Q: The target is an SCP2 domain-containing protein from a Thermoplasmata archaeon.

Target sequence: MTVEEELALLVDRFNRRAETNPAVSDELSDLERTIRLRLTDEGTYAVDLRGGRLGGLRTSATGPADITITTDVATFHGLVRKDLGPMKAIFSQKLKIEGSLDDKLLFRRLL

Starting nanobody, numbered sequentially: EVQLVESGGGVVQPGGSLRLSCVASRITYGIDYMAWYRQTPGNQRDWLATINRDDSTDYADSVKGRFTVSRDNAKNTVYLQMNSLRPEDTALYYCRDAFIDYWGQGTLVTVSS

Here is the predicted structure of the unmutated complex.
């Protein structure tokens, strides 16, 4: 699978979780955020959080973002396949999250 | 502001056991993603163990089977149970939240005869 296809899969996983757990999606419904994924050995992608859902997946994302996640392709593949836990990736510095404290705590809810 | 306070360190003989505590104060969002690290003089902090929101855990190879991380949400406390201690486990021990850029004072563990 390409990175774009894998990212779309993650977006679908989140949106299905939000459908089955409306209390969580209701907490997010008034928020609008842009989340950027930067792969150091490929390129940059973005998605938008709006109305408790993720969407607007795009490539070559050079615009502003509220949260930037930086990793590499190998780590990203591991996260998508669930061979690597996201917290292990963060604590071992294979995945970096940048943004305001409030926006990082928002991202924490998305996990 | 968030504070993390490590405690429970001390002097213990090789093969002994010790339980460390990490009390989180002023965390309104819970202690969902916490980790333990240790540091010896002149070295970087080494990751040891992680506990997640769903209670799943992960460990560095050097401590797997000897150390156990656990959590008490009612007390806002994370624990590190350390068994079969070795002299190389002598270090300053820290806890950390995944999303907060904060290091406490740590708690010193000394393993010696």
């Amino acid at each position: 699978m390409t990175v774009e296809e894998e990212l779309a899969l993650l977006v679908d996983r989140f949106n299905r979780r939000a459908e089955t757990n409306p209390a969580v999606s209701d907490e997010l419904s008034d928020l609008e955020r842009t989340i950027r994924l930067r792969l150091t050995d490929e390129g940059t992608y973005a998605v938008d959080l709006r109305g408790g859902r993720l969407g607007g997946l795009r490539t070559s994302a050079t615009g502003p973002a509220d949260i930037t996640i930086t990793t590499d392709v190998a780590t990203f593949h591991g996260l998508v396949r669930k061979d690597l836990g996201p917290m292990k990736a963060i604590f071992s510095q294979k995945l970096k999250i940048e943004g305001s404290l409030d926006d990082k705590l928002l991202f924490r809810r998305l996990l | 502001e968030v504070q993390l306070v490590e405690s429970g360190g001390g002097v213990v003989q090789p093969g002994g056991s010790l339980r460390l505590s990490c009390v989180a104060s002023r965390i309104t969002y819970g202690i969902d993603y916490m980790a333990w690290y240790r540091q010896t003089p002149g070295n970087q902090r080494d990751w040891l163990a992680t506990i997640n929101r769903d209670d799943s855990t992960d460990y560095a190879d050097s401590v797997k089977g000897r150390f156990t991380v656990s959590r008490d949400n009612a007390k806002n406390t994370v624990y590190l149970q350390m068994n079969s201690l070795r002299p190389e486990d002598t270090a300053l021990y820290y806890c950390r939240d995944a999303f907060i850029d904060y290091w406490g004072q740590g708690t010193l563990v000394t393993v010696s005869s």

All structures and effects here are computed, and none has been confirmed by experiment.

What does D32→K + F99→Y do to the starting binder?

A: Predicted affinity falls sharply, and the mutant cannot be placed reliably on the target. In the starting design, CDR1's D32 forms a salt bridge with target R108, while CDR3's F99 nestles among target M87, I90, I97, R108 and L111. Lysine would face a like charge, and tyrosine would bring a hydroxyl into a mostly nonpolar patch. Either could be costly.

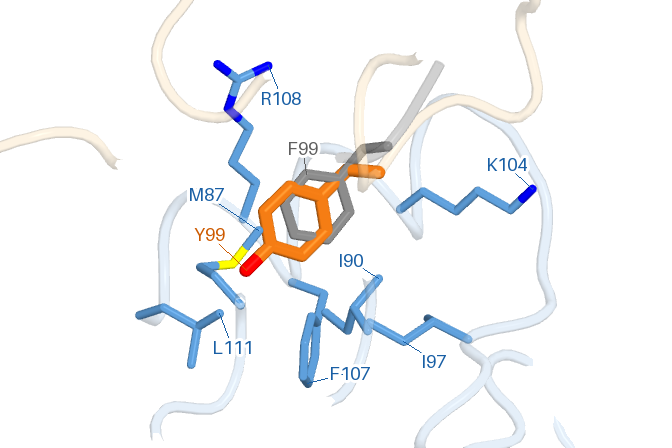
F99→Y near target M87, I90, I97 and R108, with the old side chain gray, the new one orange and target residues blue. In every panel, a dashed line is a polar contact in that particular model; the discussion ignores those that don't recur across predictions.

Q: How does Y29→D + G30→S + T50→N + R53→D compare with the start?

A: It ranks far higher and becomes the incumbent. The pose shifts: binder positions 29, 30 and 32 let go of target R108, which now pairs with CDR3's D97. In CDR2, N50 adds target M87 to the F91 contact that threonine made. Binder R53 only grazed target R108 and R109, whereas D53 lies against target G85 and hydrogen-bonds to the M87 backbone. Removing a positive charge near arginines may help, though no single change can take the credit.

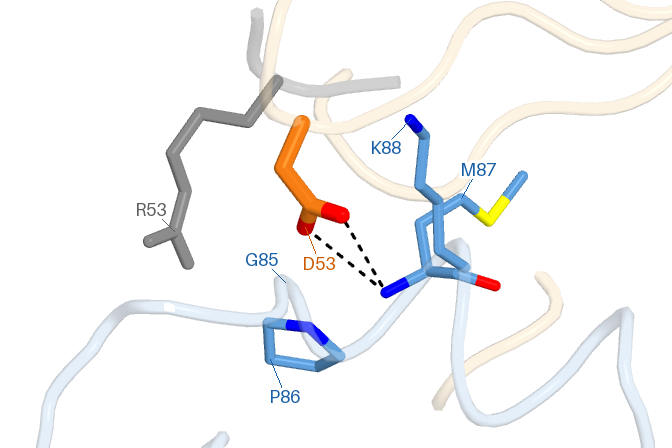
R53→D beside target G85, P86, M87 and K88, with the old binder laid onto the new pose.

Q: What about M34→I + D54→Y?

A: The pair is predicted to strengthen binding and is carried forward. CDR1 position 34 only brushes target M87 with either side chain. In CDR2, D54 had no lasting contact, but the longer Y54 reaches the backbone of target K82 with a hydrogen bond. Binder D53 also gains one to the target K88 backbone. Firmer anchoring of CDR2 may explain the gain.

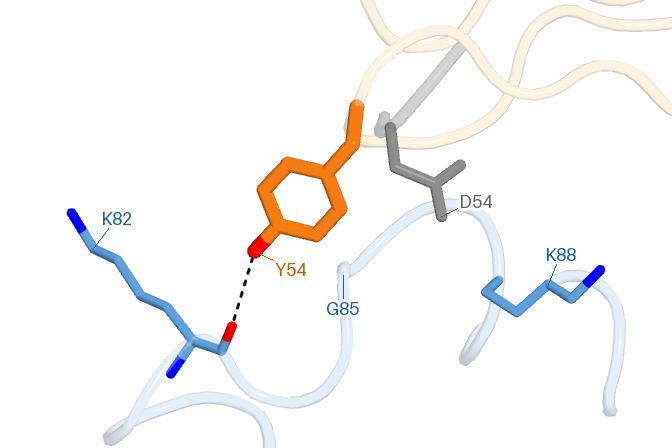
D54→Y with target K82, G85 and K88.

Q: And I51→F + D53→M + R96→Y + I100→Q?

A: This is computed to be strongly unfavorable, with no dependable pose. Binder I51 and R96 are marginal to the incumbent's interface, so suspicion falls on the other changes. Methionine cannot reproduce D53's side-chain hydrogen bonding, and glutamine puts a polar amide where CDR3's I100 rests against target L101, K104 and L105.

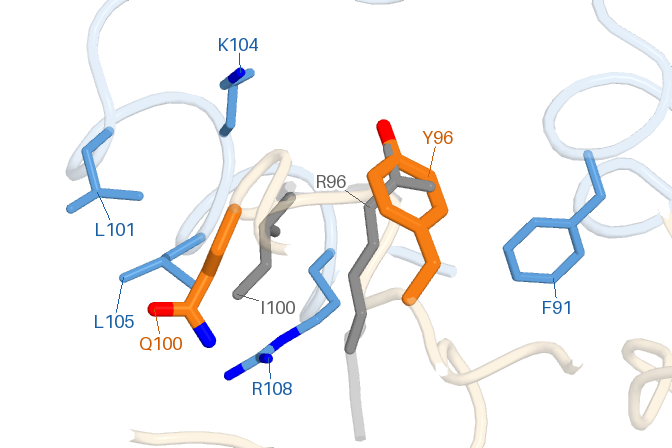
I100→Q and R96→Y with target F91, L101, K104 and L105.

Q: What follows from I27→L + S30→Y + D53→S + Y54→L?

A: Predicted affinity falls a long way. In CDR1, L27 gains a contact with target L105, while Y30 remains peripheral, as serine was. In CDR2, S53 and L54 both disengage, giving up the hydrogen bonds to the target backbone at K82, M87 and K88. The salt bridge from binder D58 to target K88 goes too. A new nonpolar contact apparently cannot make up for releasing CDR2.

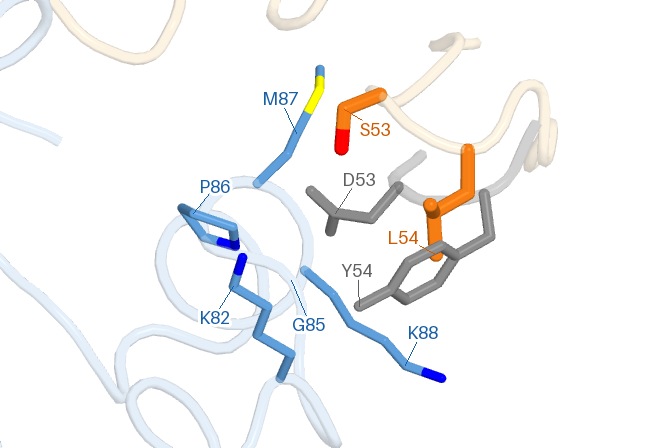
D53→S and Y54→L with target K82, G85, M87 and K88.

Q: How does S30→G + D101→R fare?

A: It ranks far lower, and its placement is uncertain. In the incumbent, binder S30 just skims target R108, and CDR3's D101 skims target K104. Such faint contacts do not explain the loss, although arginine could be repelled by the lysine and glycine could loosen CDR1.

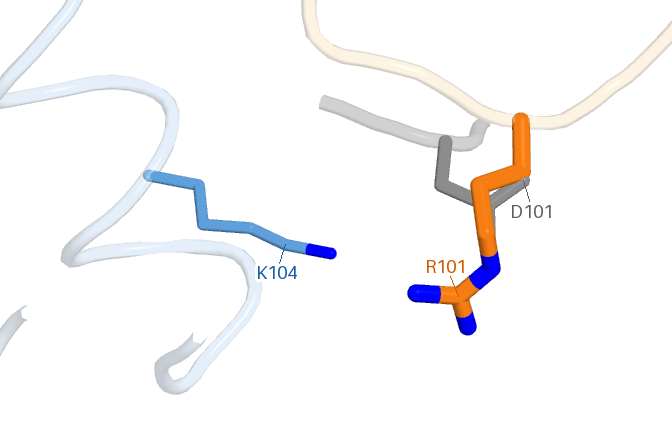
D101→R beside target K104.

Q: What happens with F99→R + I100→V?

A: They are predicted to weaken binding greatly, leaving no trustworthy pose. Binder F99 sits among target I97, F107, R108 and L111, where arginine would put a charge between nonpolar groups and beside another arginine. Valine keeps I100's character but has less reach toward target L101 and L105. Their separate costs are unknown.

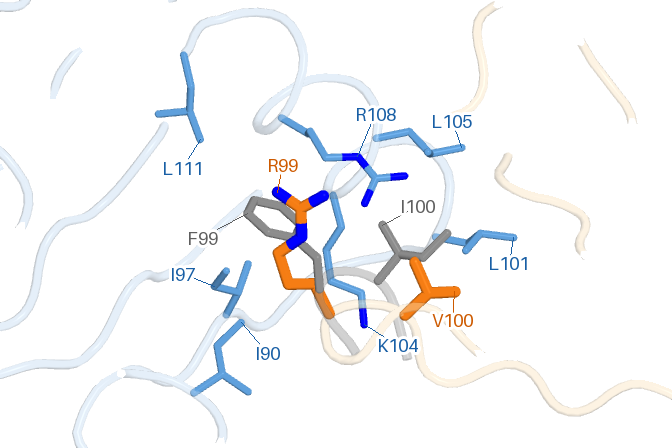
F99→R and I100→V, laid onto the earlier design's pose, with target I97, L101, L105, R108 and L111.

Q: And with N50→V + F99→Q?

A: The mutant is computed to be highly unfavorable, and again the pose is unresolved. Valine removes the amide of binder N50, which lies against target M87. Glutamine is uncharged, yet it lacks F99's broad nonpolar face. Together with the tyrosine and arginine mutants, this suggests that the site prefers a ring without polar groups, though each carried a second change.

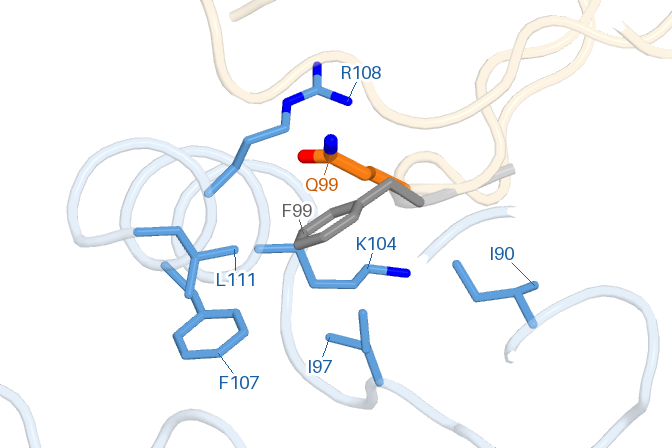
F99→Q, laid onto the earlier design's pose, with target I90, I97, F107 and L111.

Q: Where does Y33→D + N52→Y rank?

A: Lower than the incumbent. CDR1's Y33 spans target P86, M87 and R108, but the short aspartate keeps only M87. In CDR2, Y52 presses on target M87 and K88, which asparagine hardly reached, and binder D32 regains its salt bridge to target R108. However, binder D53 loses its hold on target G85 and M87. The new ring may crowd its neighbor, while the loss of the old ring may cost surface.

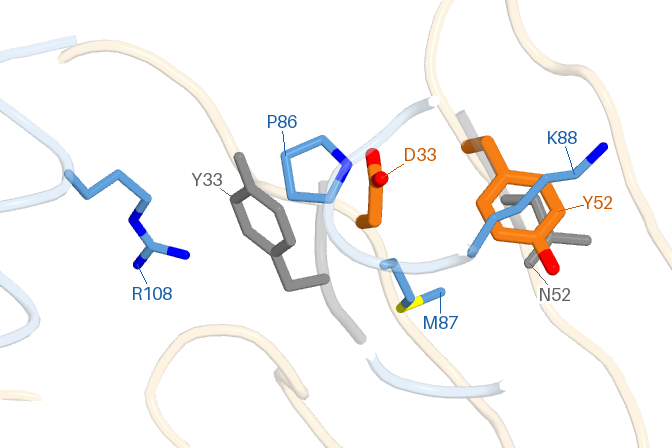
Y33→D and N52→Y with target P86, M87, K88 and R108.

Q: What is the effect of Y54→D + I100→T?

A: Predicted affinity falls steeply, and the pose moves. Binder D54 cannot keep tyrosine's bond to target K82. Binder I100 lay against target L101, K104 and L105 and made a backbone hydrogen bond to K104, whereas the smaller, polar threonine only grazes L101. Binder D53 also slips off target G85 and M87. Framework Y37 and W47 gain contacts, but these seem a poor exchange for the grip of CDR2 and CDR3.

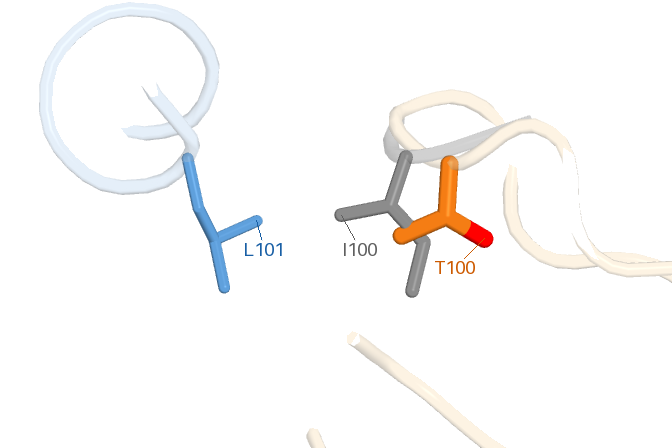
I100→T beside target L101, with the old binder laid onto the new pose.

Q: What about I31→L + I51→F?

A: This mutant ranks higher and takes over as the incumbent. CDR1 position 31 has no persistent target contact before or after. CDR2's F51 only brushes target M87 and F91, much as isoleucine brushed M87, and the salt bridge from binder D58 to target K88 disappears. The contacts do not account for the gain, which might come from packing inside the nanobody.

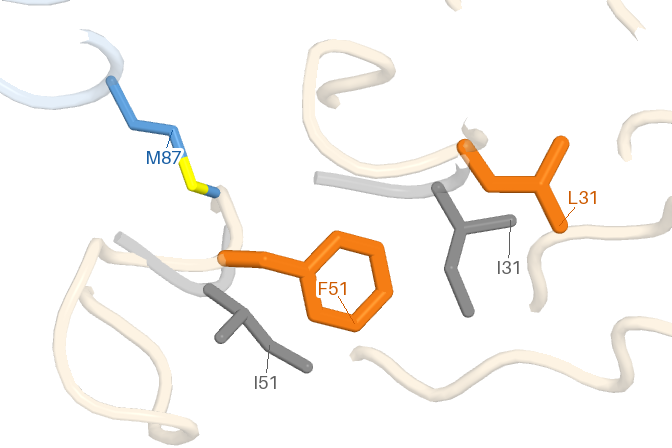
I31→L and I51→F with target M87.

Q: How does Y33→H + Y102→W do?

A: It is predicted to weaken binding substantially. Binder Y33 now covers target M87, I90 and R108. Histidine keeps M87 and R108 and adds a hydrogen bond to the arginine, but loses I90. CDR3's W102 meets target L101 just as tyrosine did. Nonpolar coverage at position 33 may matter more than an extra hydrogen bond, though tryptophan's bulk could also contribute.

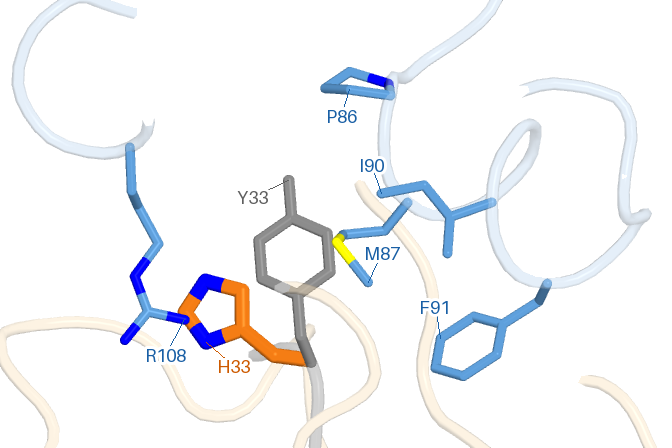
Y33→H with target M87, I90, F91 and R108.

Q: And N50→I + F51→M + D97→E + A98→I?

A: The set is computed to be very unfavorable. Binder I50 and I98 keep their predecessors' contact with target F91 and extend to M87, with I98 also reaching I90. Binder M51 stays marginal, and E97 preserves the salt bridge to target R108. Yet binder A35 leaves target F91, D32 leaves M87, and D29 loses the salt bridge it makes to R108 in the incumbent. Larger side chains around F91 may push CDR1 out of place.

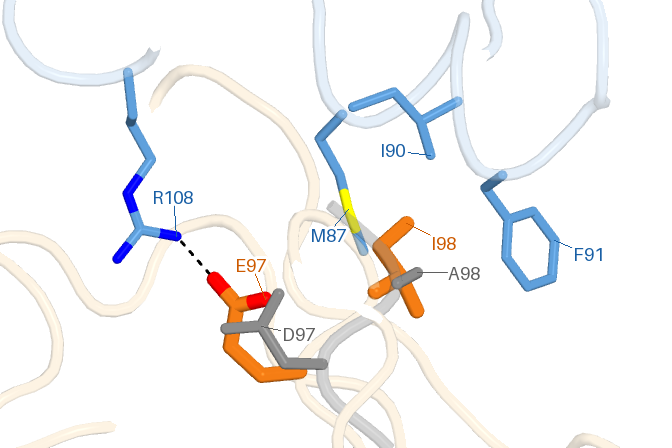
A98→I and D97→E with target M87, I90, F91 and R108.

Q: What comes of I27→M + Y33→M?

A: A large fall in predicted affinity. Binder position 27 loses a faint touch on target R108. Binder M33 reaches target P86, M87 and I90 but abandons R108, and binder D29's salt bridge to that arginine also breaks. Tyrosine may suit position 33 because it covers both the nonpolar patch and the arginine, which aspartate, histidine and methionine each fail to do.

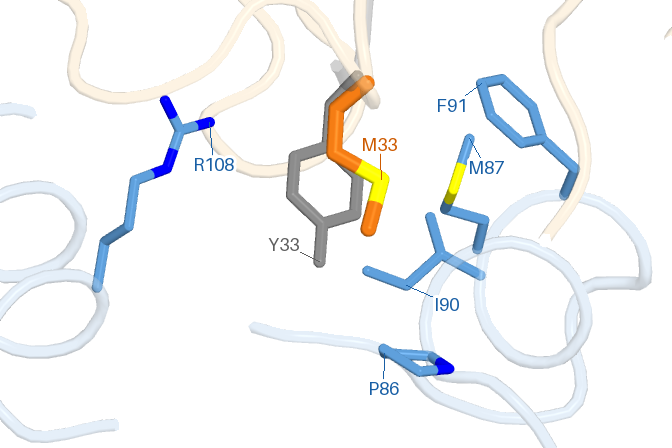
Y33→M with target P86, M87, I90 and R108.

Q: How about N50→E + D53→F + F99→D + D101→Y?

A: It ranks much lower, with no credible pose. Acidic groups replace binder N50 beside target F91 and binder F99 in its largely nonpolar site, where shedding water would be expensive. Phenylalanine at 53 cannot accept hydrogen bonds from the target backbone. Binder D101 had only a faint contact with target K104, so the effect of tyrosine there is unclear.

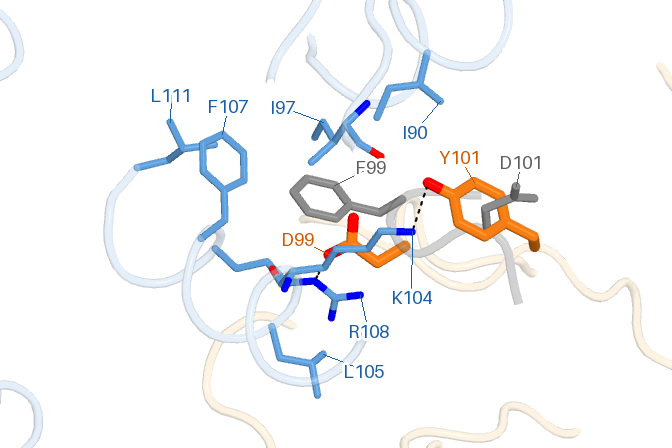
F99→D and D101→Y with target I90, I97, K104, F107 and L111.

Q: What does R26→H + D53→S do?

A: It is predicted to weaken binding. CDR1's R26 only skimmed target L105, and histidine makes no stable contact. Binder S53 loses the contact with target G85 and the hydrogen bonds to the M87 and K88 backbone, retaining just a light touch on M87. That is the likelier cause, since serine lacks aspartate's reach and charge.

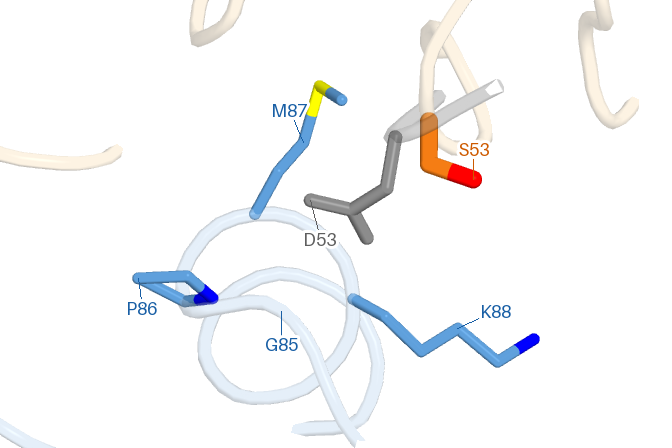
D53→S with target G85, P86, M87 and K88.

Q: And S30→G + F51→I?

A: Predicted affinity falls markedly. Both changes restore starting residues, and both positions remain at the fringe, with binder G30 near target R108 and I51 near target M87. Elsewhere, binder F99 loses target I90, D32 loses M87 and V2 loses L101, although D58's salt bridge to target K88 returns. Binder S30 or F51 may help position the loops indirectly, but their roles cannot be separated.

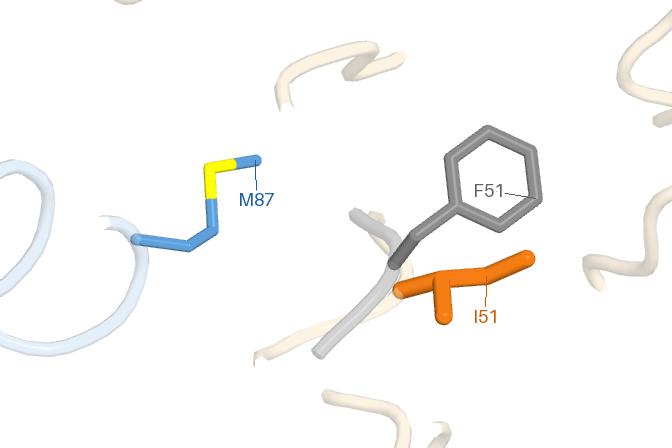
F51→I beside target M87.

Q: Which design is best overall?

A: The incumbent carrying Y29→D + G30→S + I31→L + M34→I + T50→N + I51→F + R53→D + D54→Y. It ranks far higher than the start, and its interface is predicted with confidence.

Final sequence: EVQLVESGGGVVQPGGSLRLSCVASRITDSLDYIAWYRQTPGNQRDWLANFNDYDSTDYADSVKGRFTVSRDNAKNTVYLQMNSLRPEDTALYYCRDAFIDYWGQGTLVTVSS

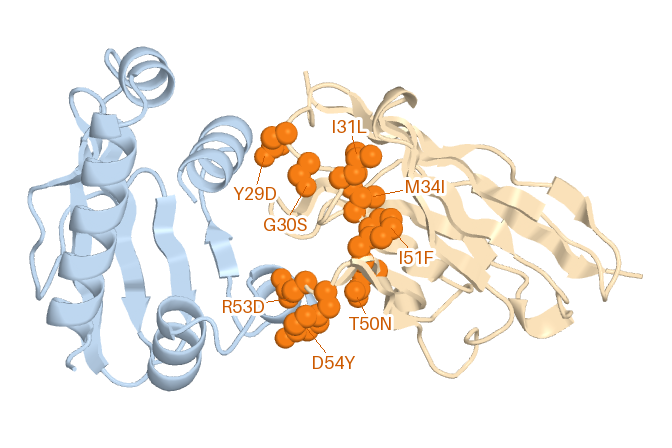
The whole final complex, with the target pale blue, the binder pale orange and side chains that differ from the start as orange spheres.

Q: What does this target want from a binder?

A: The predictions favor nonpolar side chains at the center of CDR3: phenylalanine at 99 against target I90, I97, F107 and L111, and isoleucine at 100 against target L101, K104 and L105. Binder Y33 spans target M87, I90 and R108, while compact A35, N50 and A98 accommodate target F91.

Around that core, they favor acidic binder residues, with D29 and D97 pairing with target R108 and D53 bonding to the target backbone at M87 and K88. Binder S30, L31, I34, F51 and Y54 arrive in higher-ranking mutants but have little or no steady target contact in the final model.

Since every mutant combines changes, the cautions are inferences. The predictions argue against polar replacements at binder positions 99 and 100, losing Y33 or D53, adding bulk around target F91, and placing positive charges near target K104 and R108.